Client: The target is a bacterial cupin type-2 domain-containing protein: MQQPDSSAVVRLGGIELTFLVDETQGSGDLVIFEFLVQPGARVPEPHYHRAVDEFVYGLEGTLTSTVNGEAHELKAGESLMIPRGVKHHHANLHDAPAKALVTLNPGSIGKRYFEEVREAMSDGPPDRTRIIEIMARYELVVL

The starting minibinder is: QRRRRLTAEEIIQYHYVGGMPIADLADLLRENGPFSPEERRQLREFLEEQADYYPQPKFREMIEELRRLIQ

Backbone model:
């Protein structure tokens, strides 16, 4: 039985990712994390994944996932499948924390990707150009 | 520790790119004024966009507080 340690957690602005499975485990085909989003926070700019499907399962509060420009509110027990190639982003439009379970398959967008993004924000204002370059290396395409 | 004043654009990017919760921009607005007339216009436009994006009354009240911090 595996339990997360502090190295399994990545914090970015108003979000926290707790990796239950990272890309170094198993065959590398699956990444799973808990995704905690504070009120009034957004995750990255609208984008799509070239090669990675994303599944989102609501755990607490309400996460708003915008998919092809349409907002979907995910409450506990509700799910959303975001196939590769589909434009999306996430936000918390409510006044309580939102939590969801996220899976990414294959696991090429994994913990290392989020760590690189965190590093790009560590010493002052976020560097959008650097973050877009990181996203491109992991095949996230900003529109 | 010598850190230069943040511009309006940099403050805005903390939210859009960095994911900082909208309410947490209050400290950045307090700490980095006074703003130029162009910067004030940019910040007001940004807050107007957020008032449309975050529809709940609590967020609208919070955004009005942020608007008053633009010095």
């Amino acid at each position: 039985m595996q339990q997360p340690d502090s190295s399994a957690v990545v914090r970015l602005g108003g979000i926290e990712l707790t990796f239950l499975v990272d890309e170094t485990q198993g065959s590398g085909d699956l990444v799973i994390f808990e995704f905690l989003v504070q009120p009034g926070a957004r995750v990255p700019e609208p984008h799509y994944h070239r090669a990675v499907d994303e599944f989102v399962y609501g755990l607490e509060g309400t996460l708003t996932s915008t998919v092809n420009g349409e907002a979907h509110e995910l409450k506990a027990g509700e799910s959303l499948m975001i196939p590769r190639g589909v434009k999306h982003h996430h936000a918390n439009l409510h006044d309580a924390p939102a939590k969801a379970l996220v899976t990414l398959n294959p696991g090429s967008i994994g913990k290392r990707y989020f760590e690189e993004v965190r590093e790009a924000m560590s010493d002052g204002p976020p560097d959008r150009t650097r973050i877009i370059e990181i996203m491109a290396r992991y095949e996230l395409v900003v529109l | 520790q010598r850190r230069r004043r943040l511009t309006a654009e940099e403050i805005i990017q903390y939210h859009y790119v960095g994911g900082m919760p909208i309410a947490d921009l209050a400290d950045l607005l307090r700490e980095n004024g006074p703003f130029s007339p162009e910067e004030r216009r940019q910040l007001r436009e940004f807050l107007e966009e957020q008032a449309d994006y975050y529809p709940q009354p609590k967020f609208r009240e919070m955004i009005e507080e942020l608007r008053r911090l633009i010095q």

Consultant: All structures, and all verdicts on whether binding strengthens, weakens or holds, are computed rather than measured.

Client: What do the binder mutations Q56->R and K58->Y do?

Consultant: They are predicted to stabilize the complex. Loop residue R56 keeps glutamine's hydrogen bond and packing with target H94, while Y58 in helix 4 rests against target D95 as lysine does. These unchanged contacts don't explain the gain. This mutant becomes the parent, the design that further mutations build on.

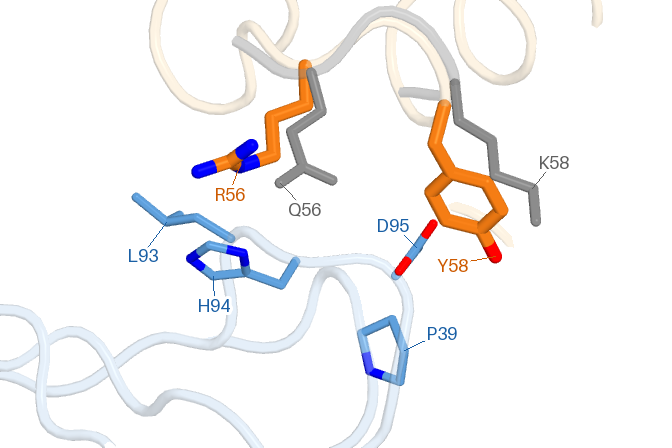
Q56->R and K58->Y near target H94 and D95, with old side chains gray, new ones orange and target residues blue. Each close-up shows one of several predicted models, with close polar atoms joined by dashes; only those that persist from model to model count as bonds in the text.

Client: How about E10->A, Y53->F and R56->Q?

Consultant: That mutant ranks worse than the parent. In helix 3, F53 still lies against target R42, A91 and L93, but lacks the hydroxyl that bonds to H89. Q56 trades target H94 for a hydrogen bond to L93's backbone, and A10 still touches target P125. Either lost histidine contact could matter.

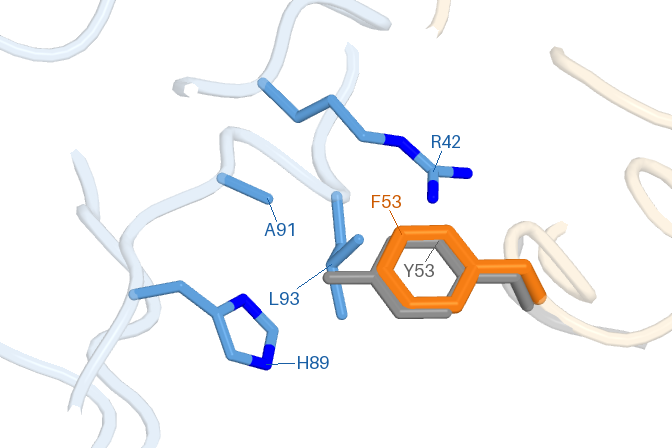
Y53->F among target R42, H89, A91 and L93.

Client: And P21->L with Y53->L?

Consultant: It scores far below the parent. Loop residue L21 adds target Q38 and A41 to its G14 contact, but L53 loses the bond to target H89 and only grazes R42 and L93. Hydrogen bonds from binder I22 to target G40 and binder Q50 to target R42 also disappear. Leucine probably cannot replace tyrosine's broad, flat face.

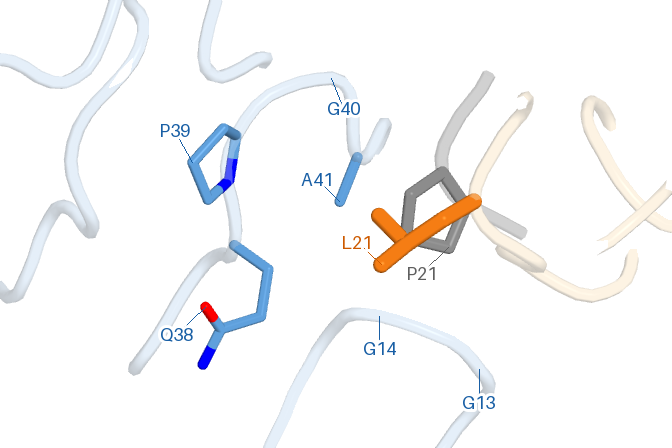
P21->L beside target G14, Q38 and A41.

Client: What happens with L6->I, Y16->E and Q50->R?

Consultant: They are predicted to destabilize the complex. E16 replaces ring packing with a salt bridge to target R42, but R50 puts a positive charge beside that arginine, where glutamine offers a hydrogen bond. I6 leaves target P125, and binder Y53 loses target R42, H89 and A91. Repulsion and lost packing may outweigh the bridge.

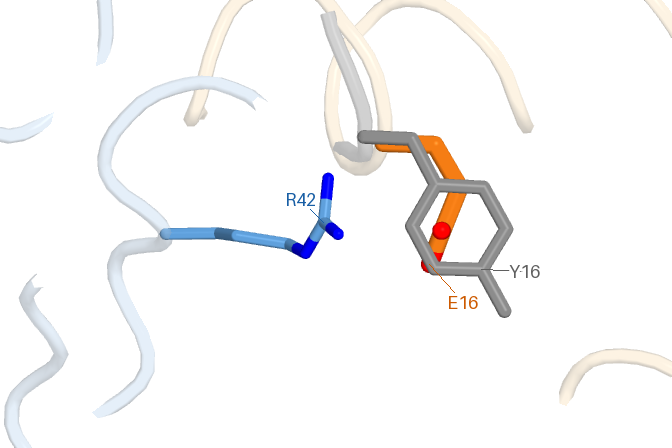
Y16->E next to target R42.

Client: How do Q13->D, Y14->V and I22->L fare?

Consultant: The mutant ranks worse. In helix 1, D13 gains a salt bridge to target R128. V14 keeps target P125 but loses P126 and the hydrogen bond to G124's backbone, suggesting valine is too short. L22 preserves the backbone bond to target G40.

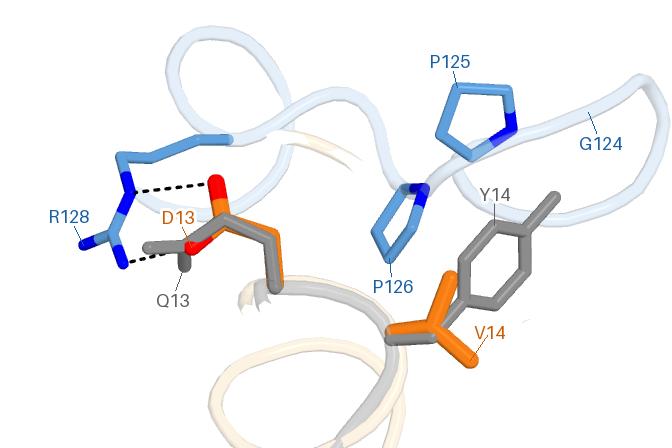
Y14->V and Q13->D with target G124, P125, P126 and R128.

Client: What about Y14->M and P21->L?

Consultant: This pair scores below the parent. Of tyrosine's target partners, M14 retains only P125. L21 adds target A41, yet binder I22 and Y53 lose their bonds to target G40 and H89. Proline's rigidity may help position the neighboring backbone.

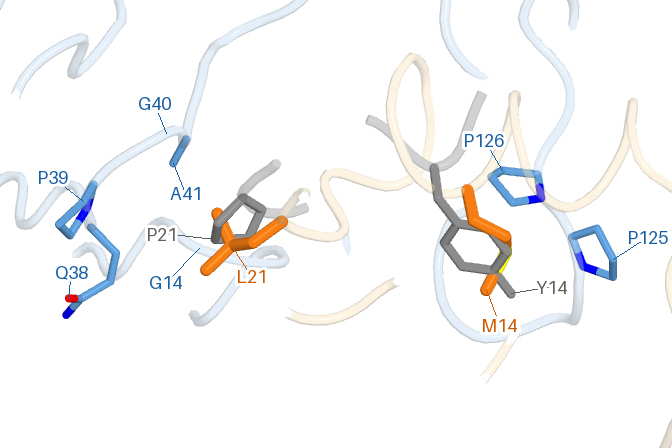
P21->L and Y14->M with target G14, A41, P125 and P126.

Client: And V17->P with Y54->M?

Consultant: A large destabilization is predicted. P17 loses target R128 while keeping P126 and I131, and proline may distort helix 1. Loop residue M54 still touches target G40, but gives up the hydrogen bond to it and the L93 contact. Binder I22's backbone bond goes too, although G18 gains one to target G14.

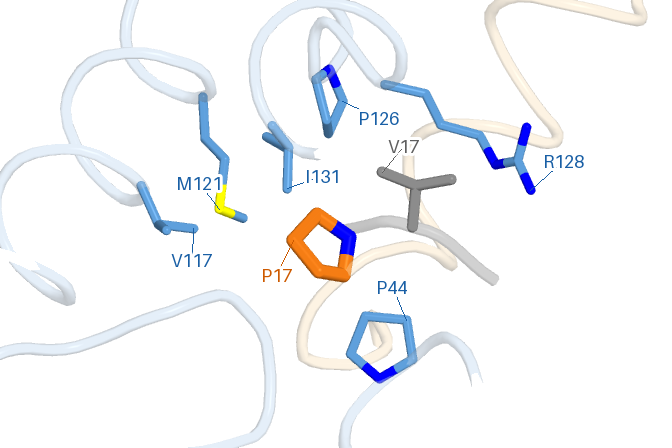
V17->P near target P126, R128 and I131.

Client: What comes of Y14->Q, P21->S and Y53->R?

Consultant: That mutant ranks far worse. S21 gains a hydrogen bond to target P39's backbone, but Q14 merely brushes target P126, and R53 exchanges tyrosine's contacts for a likely repulsion with target R42. Binder Q50 and Y54 also lose their bonds to target R42 and G40, respectively.

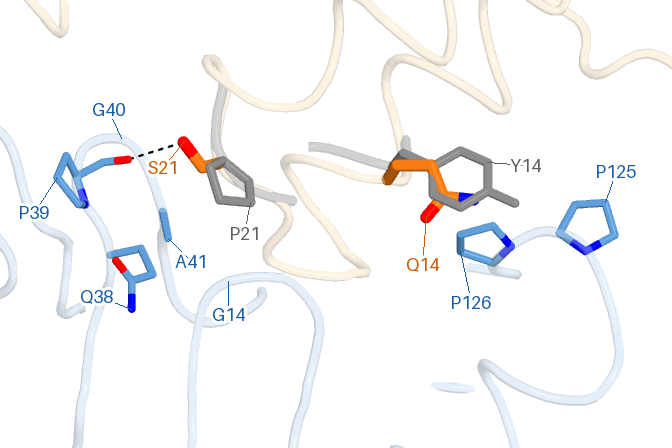
P21->S and Y14->Q with target P39, G40, A41 and P126.

Client: How about L6->T, H15->K and P21->S?

Consultant: They score far below the parent. T6 loses target P125, and K15 swaps packing against target R42 for a bond to G40's backbone. S21 leaves target G14 and only skims P39 through A41. Binder I22 and Q50 lose their hydrogen bonds, so the central interface may be shifting.

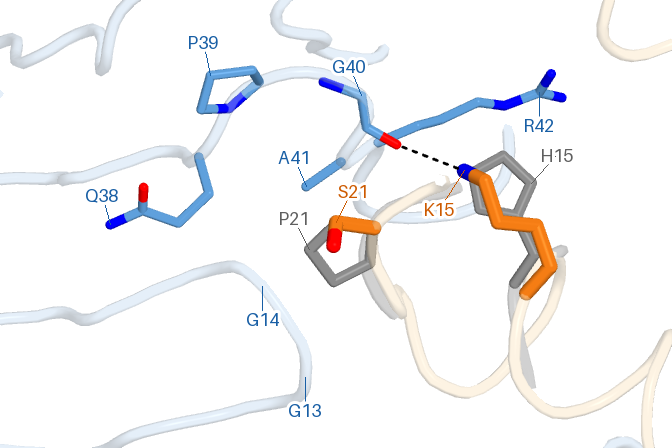
P21->S and H15->K near target G14, G40 and R42.

Client: And E10->R, M20->K and Y53->F?

Consultant: These are predicted to destabilize the complex greatly. R10 keeps target P125, and K20, like methionine, hardly reaches the target. The one lost contact is tyrosine's bond to target H89. Added positive charge may contribute, but the contacts don't explain so large a drop.

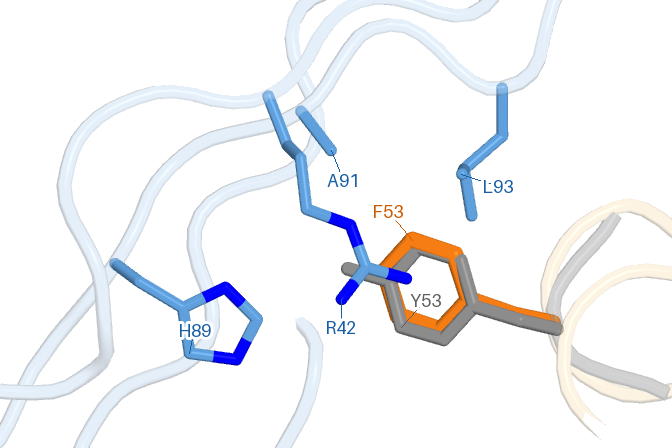
Y53->F beside target H89, with R42, A91 and L93.

Client: What do V17->Y, I22->L and M62->V do?

Consultant: This mutant scores above the parent and replaces it. Y17 keeps target P126 and R128, trades I131 for P44 and E45, and hydrogen bonds to both E45 and R128. Binder G18 gains a backbone bond to target G13. L22 retains its backbone bond, and position 62 has no stable target contact either way. Tyrosine's reach and hydroxyl plausibly explain the gain, though no mutant isolates it.

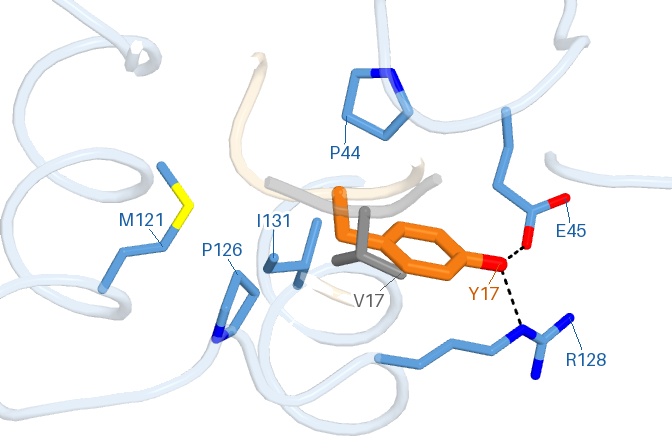
V17->Y among target P44, E45, P126 and R128.

Client: From there, what about Y17->F, G19->A and Y54->H?

Consultant: It ranks far worse than the new parent. F17 cannot hydrogen bond to target E45 or R128, and H54 keeps target L93 but loses the bonds to G40 and R42. A19 holds its backbone bond to target G14 and adds I15. The missing hydroxyls seem the likelier cost.

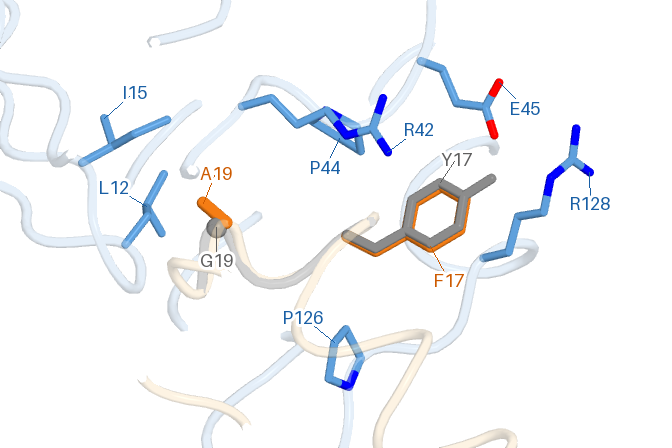
Y17->F and G19->A with target I15, E45 and R128.

Client: And Q13->I, Y53->R and R56->L?

Consultant: The combination scores below the parent. I13 settles against target M121, P126 and R128, and L56 keeps target H94. R53 bonds to target H89 here, but loses the ring's packing and brings like charge near R42, which loses its bond from binder Q50. Reaching the histidine is apparently not enough.

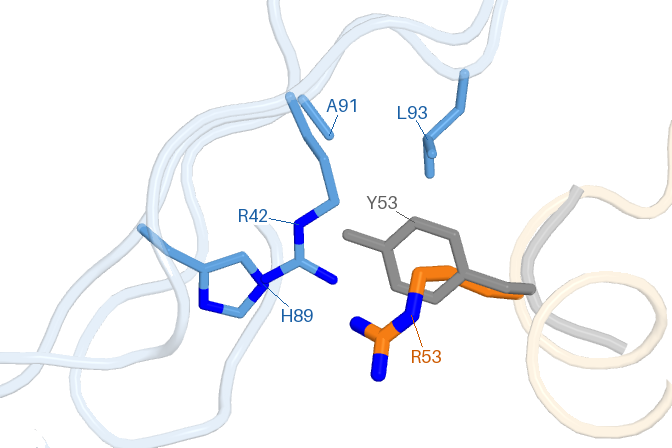
Y53->R near target R42 and H89.

Client: How do M20->E, P21->S and Y54->W fare?

Consultant: They rank far worse. E20 remains peripheral, and S21 moves from target G14 to G40 and A41. W54 covers target G40, R42 and L93 without tyrosine's hydrogen bonds. Binder H15 gains a bond to target R42, but Y53 loses its bond to target H89, perhaps displaced by its bulkier neighbor.

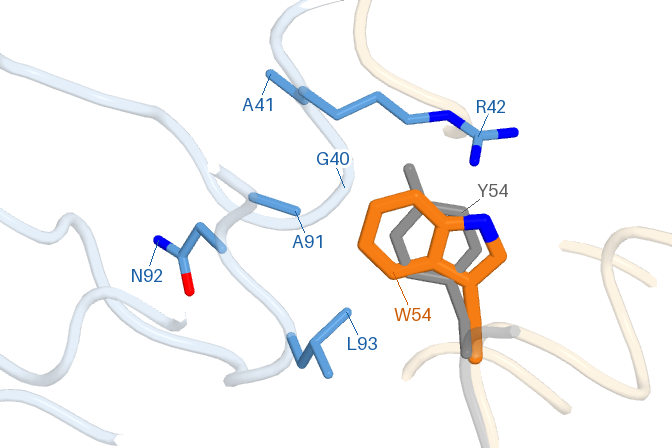
Y54->W beside target G40, R42 and L93.

Client: What about L6->Y, E10->R and Y14->K?

Consultant: The prediction is a less stable complex. R10 adds target P126 and a bond to G124's backbone, but Y6 loses target P125. K14 leaves both target prolines to bond with M121's backbone. New polar contacts may not repay the lost packing against proline rings.

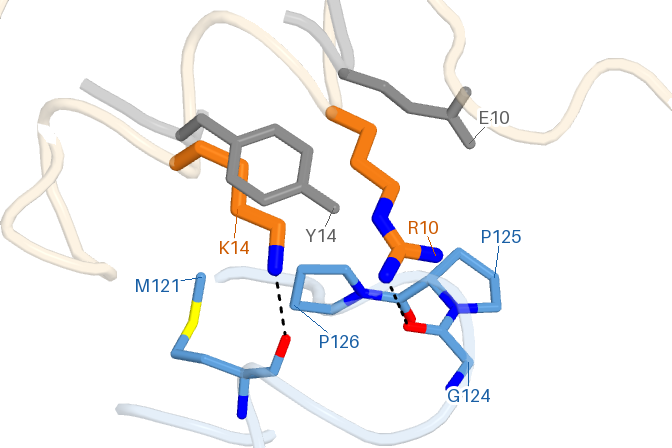
E10->R and Y14->K with target M121, G124, P125 and P126.

Client: And G18->E with M20->W?

Consultant: That mutant ranks worse. E18 touches target M121 and P126 but forfeits the backbone bond to G13, and binder Y17 loses target P44 and its bond to E45. W20 gains nothing from its size. Glycine probably allows a loop shape that glutamate disfavors.

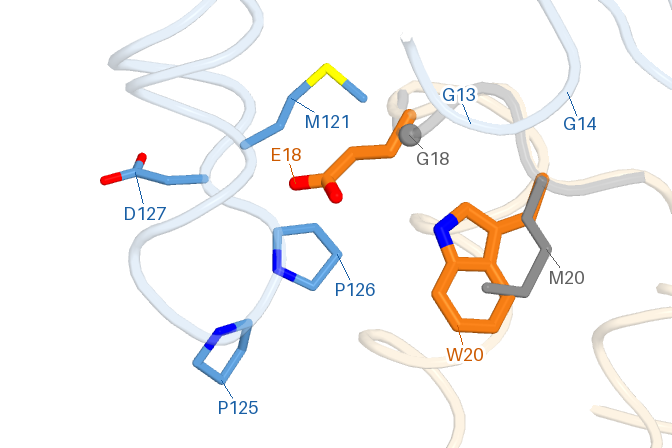
G18->E and M20->W near target G13, G14, M121 and P126.

Client: What happens with Y14->F, H15->F and Y17->L?

Consultant: They score far below the parent. F14 keeps both target prolines, and F15 leans on target R42 while binder Y16 loses that contact. L17 meets target P126, R128 and I131 without any hydrogen bond, again suggesting that this site rewards more than hydrophobic contact.

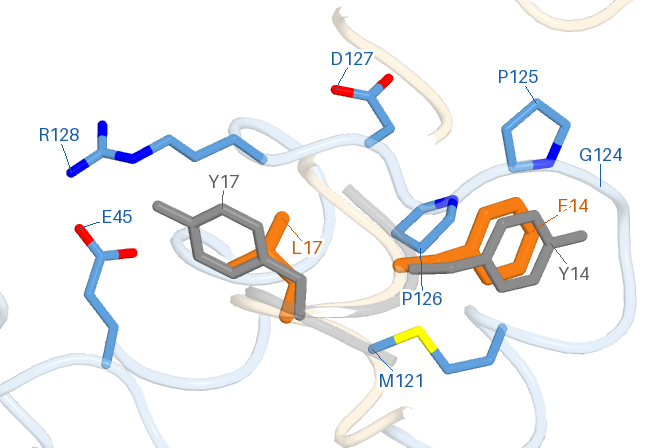
Y17->L and Y14->F with target E45, P125, P126 and R128.

Client: How about Y14->N, H15->Y and Y16->H?

Consultant: They are predicted to destabilize the complex substantially. Y15 gains a bond to target G40's backbone, but N14 and H16 keep only faint contact with target P126 and R42, respectively. The smaller side chains presumably cover these surfaces less well than tyrosines.

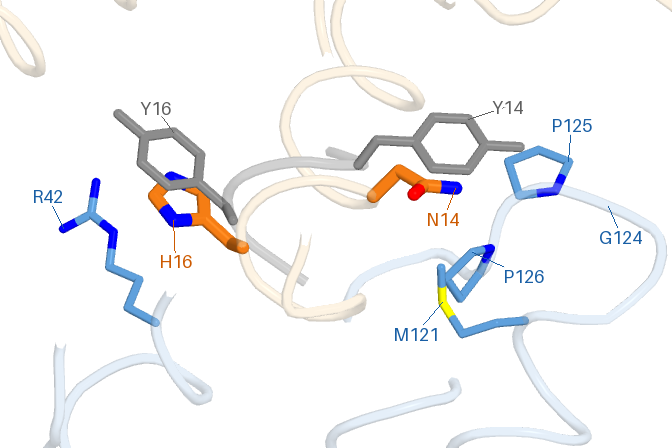
Y14->N and Y16->H with target R42, P125 and P126.

Client: Which design is best overall?

Consultant: The one carrying V17->Y, I22->L, Q56->R, K58->Y and M62->V. It ranks far better than the start, and its interface is predicted with confidence. Its sequence is: QRRRRLTAEEIIQYHYYGGMPLADLADLLRENGPFSPEERRQLREFLEEQADYYPRPYFREVIEELRRLIQ

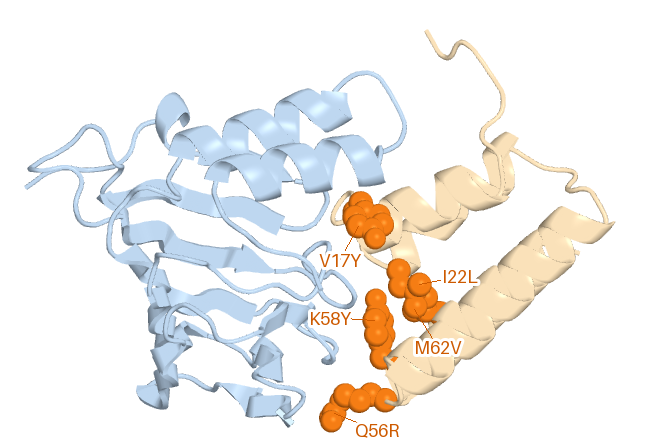
The final complex, with the target pale blue, the binder pale orange and side chains that differ from the start as orange spheres.

Client: So what does this target want from a binder?

Consultant: Because mutations come in groups, individual preferences are inferred. The predictions favor tyrosines that both pack and hydrogen bond: Y17 at target E45 and R128, Y53 at target H89 and L93, and Y54 at target G40 and R42. They also favor aromatic rings at binder 14, over target P125 and P126, and binder 16, against target R42, with neutral Q50 bonding to that arginine.

Binder G18, G19 and L22 make backbone bonds to target G13, G14 and G40, probably supported by binder P21. Binder R56, Y58 and the unvaried F59 cover the target's L93 to D95 loop.

The predictions argue against positive charge at binder 50 or 53 beside target R42, removing the hydroxyls at binder 17, 53 or 54, and replacing G18 or P21. In these mutants, a new salt bridge or hydrogen bond does not make up for lost aromatic packing.